Redesigning an antibody Fv against a bacterial ASCH domain-containing protein

The binder covers a surface of this bacterial ASCH domain-containing protein made up of a helix, nearby strands and their adjoining loops. All structures and outcomes here are computed rather than measured, and real binding may differ.

Target sequence: MTEPKRIEAQIPDTATFFLAFPAPQKDLIDIAENPTEMVIVDGKNETKVIRGDFFRYPLGTMSNLICEITYGHDAAWTSRHLKQKYPYLEEDSMIAFFLFKKVKTTDNKD

Starting Fv: VH: QVQLVQSGAEMKKPGASVKVSCKASGYTSTNYLAHWVRQAPGQGLEWMGWILMIPDYTNYAQKFQDWVTMTRDTSINTAYMELRLRSDDTAVYYCAREDLATIYFSFLDWGQGTLVTVSS VL: DIQMTQSPSFLSASVGDRVTITCRASQGIEDYLAWYQQKPGKAPKLLIYAANRLERGVPSRFGGSGSGTEFTLTISSLQPEDFATYYCQQDYSTKRTFGPGTKVEIK

Computed backbone of the complex, before any changes:
Amino acid sequence: MTEPKRIEAQIPDTATFFLAFPAPQKDLIDIAENPTEMVIVDGKNETKVIRGDFFRYPLGTMSNLICEITYGHDAAWTSRHLKQKYPYLEEDSMIAFFLFKKVKTTDNKD
Amino acid sequence: QVQLVQSGAEMKKPGASVKVSCKASGYTSTNYLAHWVRQAPGQGLEWMGWILMIPDYTNYAQKFQDWVTMTRDTSINTAYMELRLRSDDTAVYYCAREDLATIYFSFLDWGQGTLVTVSS
Amino acid sequence: DIQMTQSPSFLSASVGDRVTITCRASQGIEDYLAWYQQKPGKAPKLLIYAANRLERGVPSRFGGSGSGTEFTLTISSLQPEDFATYYCQQDYSTKRTFGPGTKVEIK
């Protein structure tokens, strides 16, 4: 068995969520071409997830809906947030939104 | 299968404008960038810019910033490139598609090319 | 803008030869480099994406390598249908740039 792909990210408490990545492209290929079962590392916490589809937007044209699902804020806020985190981004920089679903185990009770 | 079909060859004079169309058929998705690339006779490929089909958003190469206008009509899945012509703008103009629902940034789908000849 | 160069500009080779074409970028582009083949009167055709990944339907004699600033396209055993012009293209930036091309002719 090959080990699941591991990525570092902060994730929300929801069972299904998006993560947004600037399109500095090496990591996008790695995420998309590995098996859909992955592990997200958030500090010391590890979460098994299933990777869904993704789509790309220019930073300047991100969908308000996808941004609200991802961050709880509109595209204007999301653009400022991403530019603070990645100061090199410009309006035509590509942002990829990947869908994830947390894998539930028998140990994950309501 | 996606096919990109471009409008036919044009013969123009300097100072005129040309508007080349590029229609995507066989697949109706509009989630892509339409890129425009030109090639002067005997020369290499030169990227001109792209237009996002939805929403209408453009990104031009600096060289073409004041000469080219890219538009689209999503109802017929067609991109357009309009250029105000100078005598050295004779070239084949290609459209190419970059699918935004994939991680592949490369141009898999190309139009057949449109020859624009500029002569006095 | 990211400048792309290719060498050689022109090469003459025989069927069965191993051919190597080099592409260089003016800055690091990781592995976001594509190779296109173009025959006279035809649109370019994608051969290699992400520096070393073979597009579907492309013969296995084509291979790509490199990362960062220097890349190669190799044809392990040149065939008659491989006489064409080859272009590299960076797709690291949304503003794409092509290399100037390498023409491969039969000798």
């Amino acid at each position: 068995m090959t080990e699941p792909k591991r990525i570092e990210a902060q994730i929300p408490d929801t069972a299904t969520f998006f993560l947004a990545f600037p399109a500095p492209q090496k990591d996008l290929i790695d995420i998309a071409e590995n098996p859909t079962e992955m592990v997200i590392v958030d500090g010391k916490n590890e979460t098994k997830v299933i990777r869904g589809d993704f789509f790309r937007y220019p930073l300047g044209t991100m969908s308000n809906l996808i941004c609200e699902i991802t961050y709880g804020h509109d595209a204007a806020w999301t653009s400022r947030h991403l530019k603070q985190k990645y100061p090199y981004l410009e309006e035509d920089s590509m942002i990829a939104f990947f869908l994830f679903k947390k894998v539930k185990t028998t140990d994950n009770k309501d | 299968q996606v096919q990109l079909v471009q409008s036919g060859a044009e013969m123009k004079k300097p100072g005129a404008s040309v508007k080349v169309s590029c229609k995507a058929s066989g697949y109706t998705s509009t989630n892509y960038l339409a890129h425009w690339v030109r090639q002067a006779p005997g020369q290499g490929l030169e990227w001109m810019g792209w237009i996002l089909m939805i929403p209408d958003y453009t990104n031009y190469a600096q060289k073409f910033q004041d000469w080219v206008t890219m538009t689209r009509d999503t109802s017929i899945n067609t991109a357009y490139m309009e250029l105000r012509l100078r005598s050295d703008d004779t070239a084949v103009y290609y459209c190419a598609r970059e699918d935004l629902a994939t991680i592949y940034f490369s141009f898999l789908d190309w139009g057949q090319g449109t020859l624009v000849t500029v002569s006095s | 803008d990211i400048q792309m160069t290719q060498s050689p500009s022109f090469l003459s080779a025989s069927v069965g030869d191993r051919v190597t074409i080099t592409c260089r970028a003016s800055q690091g582009i990781e592995d976001y480099l594509a190779w296109y083949q173009q025959k006279p009167g035809k649109a370019p055709k994608l051969l290699i994406y992400a520096a070393n990944r073979l597009e579907r339907g492309v013969p296995s004699r084509f291979g790509g390598s490199g990362s960062g600033t220097e890349f190669t396209l190799t044809i392990s055993s040149l065939q008659p249908e491989d006489f064409a012009t080859y272009y590299c293209q960076q797709d690291y930036s949304t503003k794409r740039t092509f290399g100037p091309g390498t023409k491969v002719e039969i000798k």

Numbering runs sequentially along each chain. Each variant is built on and compared with the current lead, initially the starting Fv.

1. Problem: Light-chain Y32 rests against target P24, Q25 and K26 and hydrogen-bonds to the Q25 and K26 backbone. What does Y32->F do? Solution: Predicted affinity is about the same, and the swap is not kept. Phenylalanine touches target P24, Q25 and I29 without those bonds, suggesting that the hydroxyl adds little here.

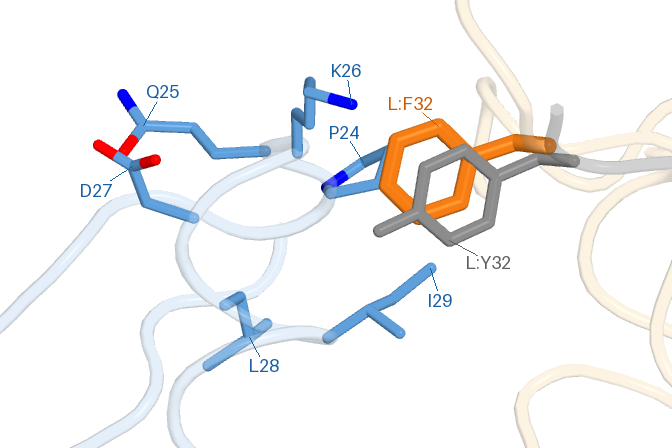
Light-chain Y32->F near target P24, Q25 and K26, with the old side chain gray, the new one orange and target residues blue. Dashes in these pictures mark polar contacts in a single prediction; only those that persist from model to model count as bonds in the text.

2. Problem: Light-chain T94 hydrogen-bonds to target D92 and touches M94. How does T94->W fare? Solution: The swap is predicted to impair binding severely and is dropped. The variant cannot be placed reliably on the target, perhaps because tryptophan is too bulky for this spot.

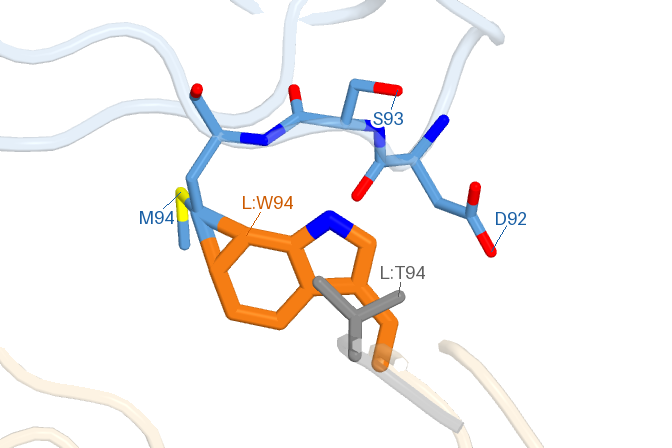
Light-chain T94->W beside target D92, S93 and M94.

3. Problem: Heavy-chain I103, in CDR-H3, sits on target L28, I29, A32 and F54. What follows from I103->P? Solution: It is expected to enhance affinity, and the variant becomes the current lead. Proline covers the same hydrophobic patch, while the backbones of heavy-chain Y104 and F105 gain hydrogen bonds to target R56 and Q25, respectively. Its ring may steady the loop in a suitable shape.

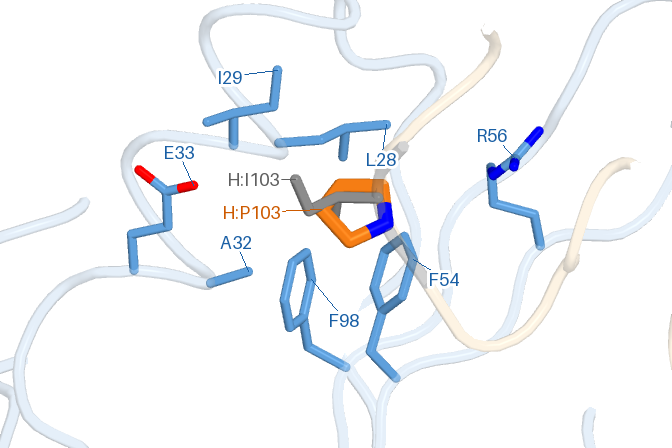
Heavy-chain I103->P among target L28, I29, A32 and F54.

4. Problem: Heavy-chain L100 and T102 bond through their backbones to target R56, and L100 also lies against R56 and M94. Light-chain R53 forms salt bridges with target D30 and E33. What about heavy-chain L100->D/T102->F with light-chain R53->V? Solution: Expected affinity is sharply reduced, so the current lead stands. No dependable complex emerges. Lost leucine packing or lost salt bridges could contribute, but the swaps cannot be judged separately.

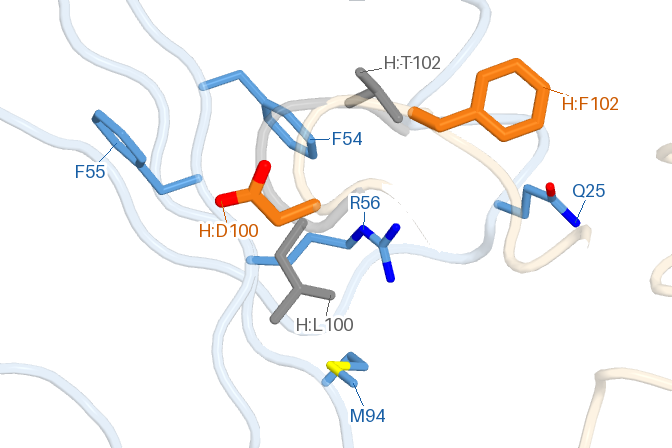
Heavy-chain L100->D/T102->F near target F54, R56 and M94, with the variant laid onto the earlier design's pose.

5. Problem: The heavy-chain D99 backbone bonds to target R56, and heavy-chain P103 covers target L28, I29, A32 and F54. What comes of D99->A/P103->D? Solution: The pair is predicted to impair binding greatly and is discarded. Its contacts are uncertain, though pressing a charge against a hydrophobic patch is a plausible cost.

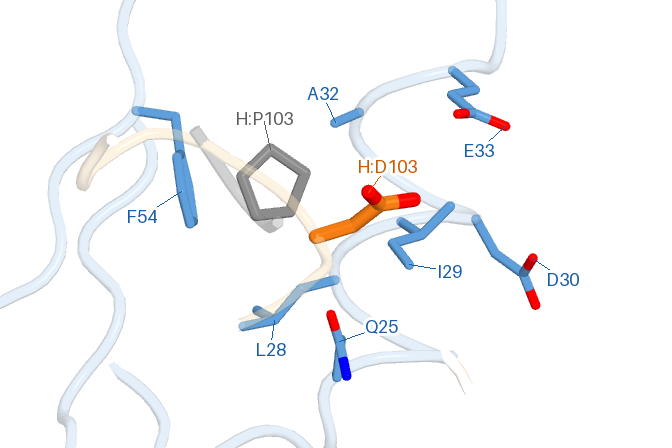
Heavy-chain P103->D near target L28, I29 and F54, with the variant overlaid on the earlier design's pose.

6. Problem: Heavy-chain T102 makes a backbone hydrogen bond to target R56, while light-chain N52 has no lasting target contact. How do heavy-chain T102->S and light-chain N52->D perform? Solution: Together they are predicted to improve binding, and both carry forward. Serine keeps the bond, heavy-chain Y104 settles against target E33 and light-chain Y92 against target P24. Other contacts vanish, leaving no clear explanation for the gain.

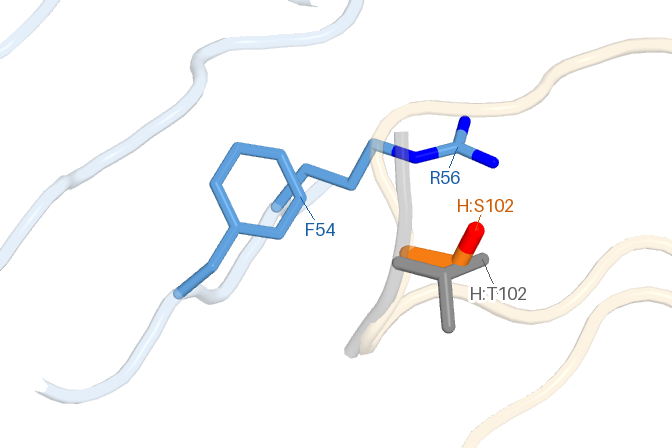
Heavy-chain T102->S beside target F54 and R56.

7. Problem: Heavy-chain P55 and Y57, in CDR-H2, touch target T61, and heavy-chain P103 meets target L28, A32 and F54. What happens with P55->K/Y57->K/P103->I? Solution: A large reduction in affinity is expected, and the variant is set aside. Its position on the target is unresolved. Giving up the previously favored proline at 103 may be part of the cause.

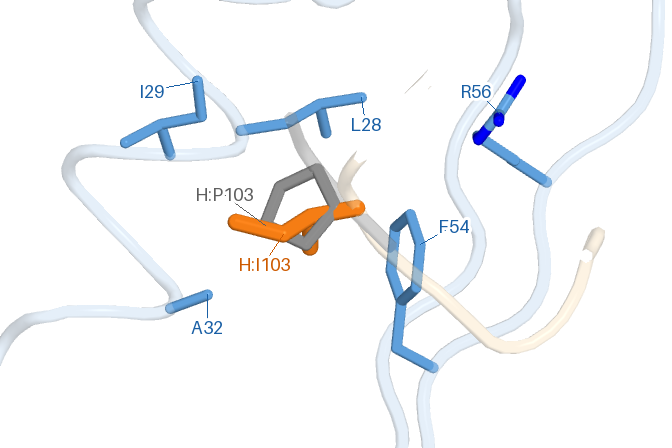
Heavy-chain P103->I near target L28, A32 and F54.

8. Problem: Heavy-chain L52 touches target P58 and T61, and heavy-chain Y57 also meets T61. Light-chain Y32 lies along target P24 to K26, bonding to the Q25 backbone. What do heavy-chain L52->N/Y57->K and light-chain Y32->D bring? Solution: They are expected to enhance affinity and join the current lead. Asparagine hydrogen-bonds to target T61, lysine still touches it, and aspartate bonds to target Q25. Small polar partners may suit these polar residues, though no swap is isolated.

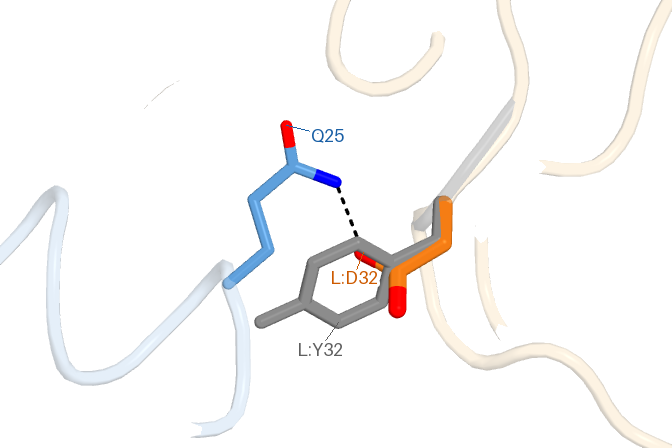
Light-chain Y32->D beside target Q25, with the old binder laid onto the new pose.

9. Problem: Heavy-chain N52 bonds to target T61, heavy-chain P55 leans on it, and heavy-chain P103 occupies the hydrophobic patch. How does N52->D/P55->T/P103->W compare? Solution: It is predicted to impair binding and is not adopted. Tryptophan reaches target I31 and F98 but leaves I29, while the other new residues only graze T61. The loosened hold on T61 may outweigh any added packing.

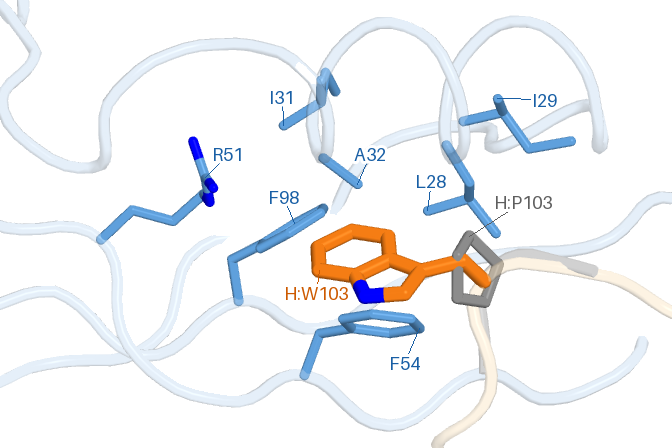
Heavy-chain P103->W among target L28, I31, F54 and F98.

10. Problem: Heavy-chain N52 bonds to target T61, heavy-chain L100 pairs backbones with and rests on target R56, and heavy-chain S106 skims target Q25. What results from N52->T/L100->E/S106->Y? Solution: Predicted affinity falls steeply, leaving the current lead in place. The binder shifts, threonine loses the T61 bond, and tyrosine hardly reaches Q25. Glutamate keeps the backbone pairing but leans on target Y57 instead of R56. The cost may be shared among these changes.

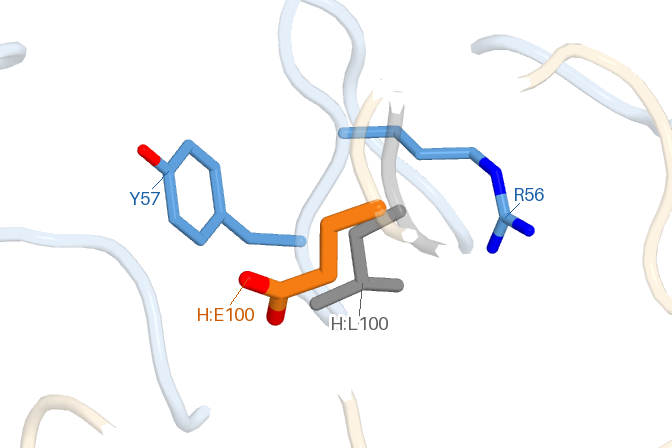
Heavy-chain L100->E beside target R56 and Y57.

11. Problem: Heavy-chain F105 nestles among target Q25, L28, R56 and M94, with a backbone bond to Q25. What is the effect of F105->L? Solution: This swap alone is expected to reduce affinity greatly and is rejected. Leucine retains only the Q25 contacts, and light-chain D91 loses its bond to that residue. The aromatic ring probably bridges helix and strands in a way leucine cannot.

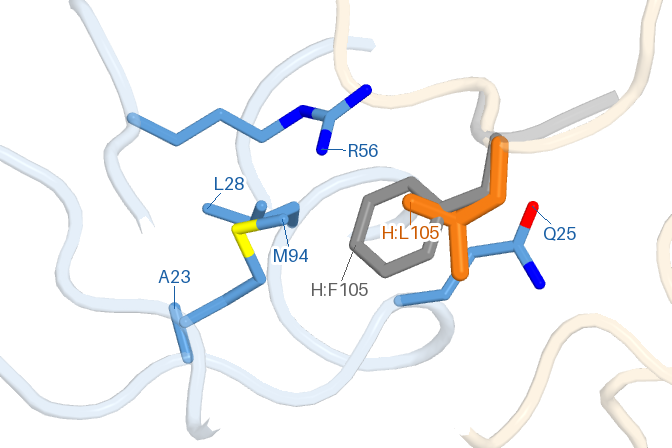
Heavy-chain F105->L among target Q25, L28, R56 and M94.

12. Problem: Light-chain E30 touches target K26, and light-chain T94 contacts and hydrogen-bonds to target D92. Where does E30->Y/T94->K take the design? Solution: Binding is predicted to be impaired, so neither swap stays. Tyrosine still meets K26, and lysine forms a salt bridge with D92. These contacts do not explain the decline, although exposed salt bridges often contribute little.

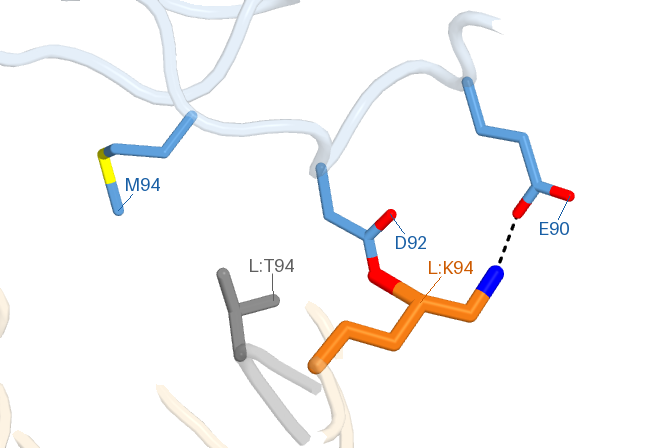
Light-chain T94->K near target E90, D92 and M94.

13. Problem: Heavy-chain L100 lies against target R56 and pairs with its backbone, while light-chain D32 bonds to target Q25. What if heavy-chain L100->I accompanies light-chain D32->Y? Solution: The combination is predicted to impair binding severely and is dropped. Isoleucine keeps the R56 contacts and adds target Y57, while tyrosine covers target P24 and Q25 and bonds to the Q25 backbone. Contacts alone do not account for so large a loss; isoleucine's branching or the missing aspartate may matter.

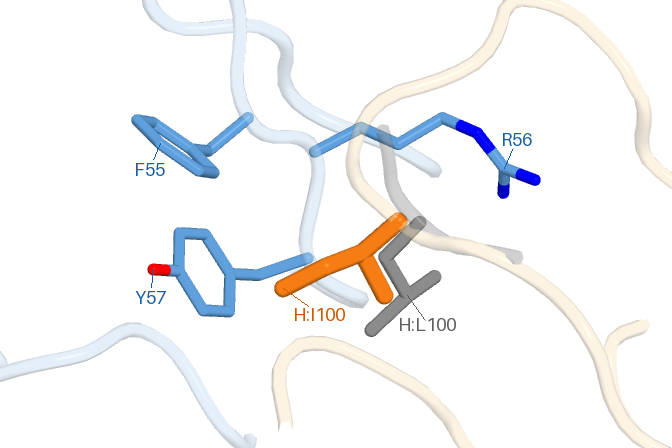
Heavy-chain L100->I beside target F55, R56 and Y57.

14. Problem: Heavy-chain F105 spans target Q25, L28, R56 and M94. How does the design respond to F105->V? Solution: Affinity is expected to be much reduced, and phenylalanine stays. Valine reaches only Q25 and R56, and its backbone bond to Q25 disappears along with neighboring hydrogen bonds. As with leucine, a smaller side chain seems to leave the site underfilled.

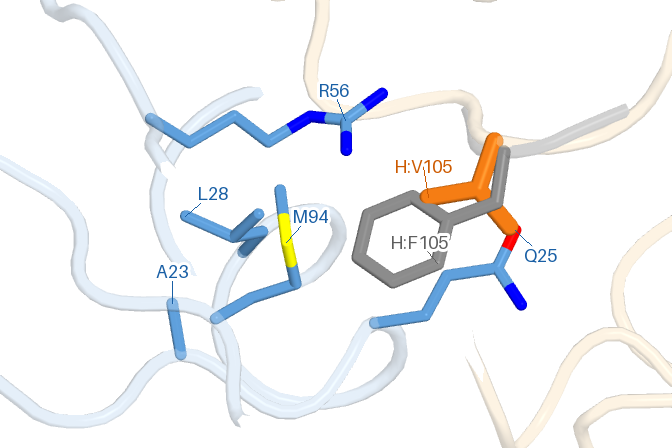
Heavy-chain F105->V among target Q25, L28, R56 and M94.

15. Problem: Heavy-chain N31, in CDR-H1, brushes target F55 and Y57. Heavy-chain I54 grazes target Y57, and heavy-chain P55 rests on target T61. What does N31->P/I54->V/P55->D do? Solution: The set is predicted to improve binding and enters the current lead. Proline lies against F55, aspartate hydrogen-bonds to T61, and valine stays peripheral. Heavy-chain N52 adds a bond to the T61 backbone, while heavy-chain L100 and A101 meet target Y57 and F55, respectively. Both the strand packing and the new bonds may help.

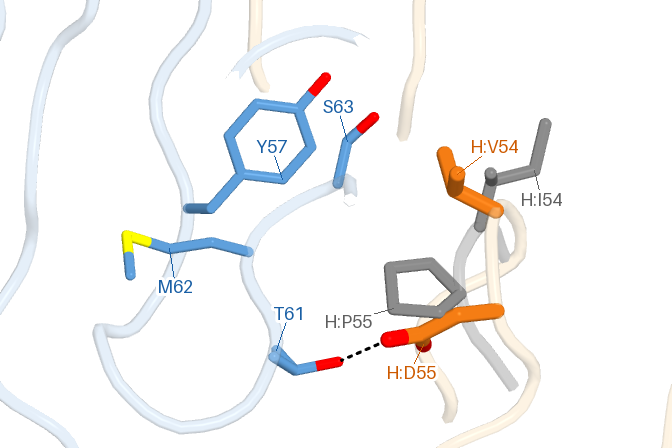
Heavy-chain I54->V/P55->D near target Y57, T61 and S63.

16. Problem: Heavy-chain D55 bonds to target T61, while heavy-chain Y104 touches target I29 and bonds through its backbone to target R56. How does D55->L/Y104->E turn out? Solution: Expected affinity hardly changes, and the current lead is retained. Leucine meets target Y57 and S63, glutamate keeps the backbone bond, and light-chain Y49 takes up target I29. This packing may offset the T61 bonds lost from heavy-chain positions 52 and 55.

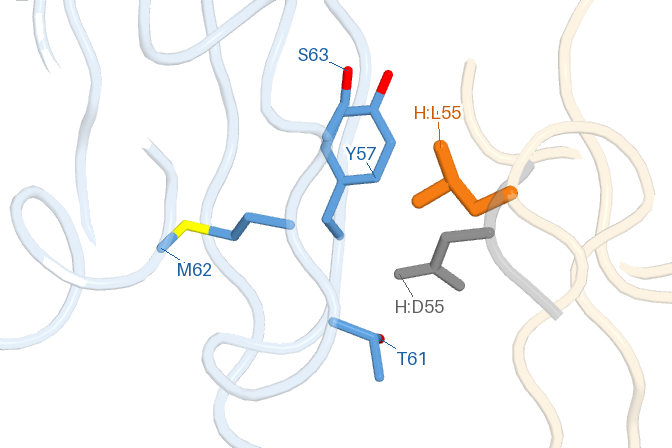
Heavy-chain D55->L near target Y57, T61 and S63.

Variant 15 is the best overall, with a confidently modelled interface and far better predicted binding than the start. It carries heavy-chain N31->P/L52->N/I54->V/P55->D/Y57->K/T102->S/I103->P and light-chain Y32->D/N52->D.

Final Fv: VH: QVQLVQSGAEMKKPGASVKVSCKASGYTSTPYLAHWVRQAPGQGLEWMGWINMVDDKTNYAQKFQDWVTMTRDTSINTAYMELRLRSDDTAVYYCAREDLASPYFSFLDWGQGTLVTVSS VL: DIQMTQSPSFLSASVGDRVTITCRASQGIEDDLAWYQQKPGKAPKLLIYAADRLERGVPSRFGGSGSGTEFTLTISSLQPEDFATYYCQQDYSTKRTFGPGTKVEIK

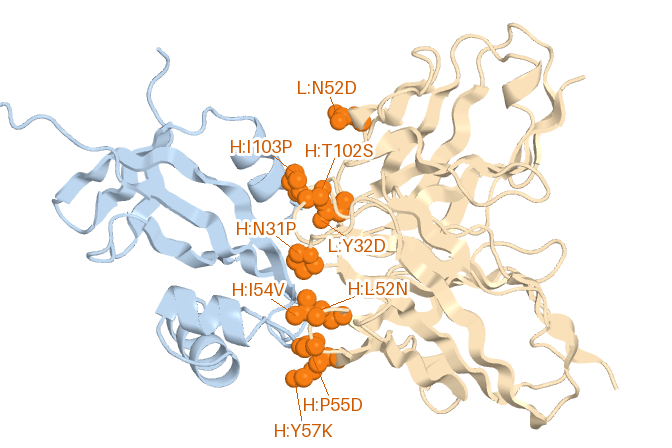
The final complex, with the target pale blue, the binder pale orange and side chains that differ from the start as orange spheres.

The predictions favor an interface built around heavy-chain CDR-H3, which holds target R56 through backbone hydrogen bonds and a salt bridge from heavy-chain E98. The clearest preferences are phenylalanine at heavy-chain 105, spanning target Q25, L28, R56 and M94, and proline at heavy-chain 103 on the hydrophobic patch.

Evidence from combined swaps favors keeping heavy-chain L100 and placing heavy-chain P31 against target F55. It also supports small polar partners: heavy-chain N52 and D55 for target T61, and light-chain D32 for target Q25. Heavy-chain 55 and 104 appear to allow some variation.

The predictions argue against smaller aliphatic residues at heavy-chain 105 and against tryptophan in place of light-chain T94. Less certainly, since other swaps accompany them, they disfavor lysine at light-chain 94, acidic residues or isoleucine at heavy-chain 100, and aspartate or tryptophan at heavy-chain 103.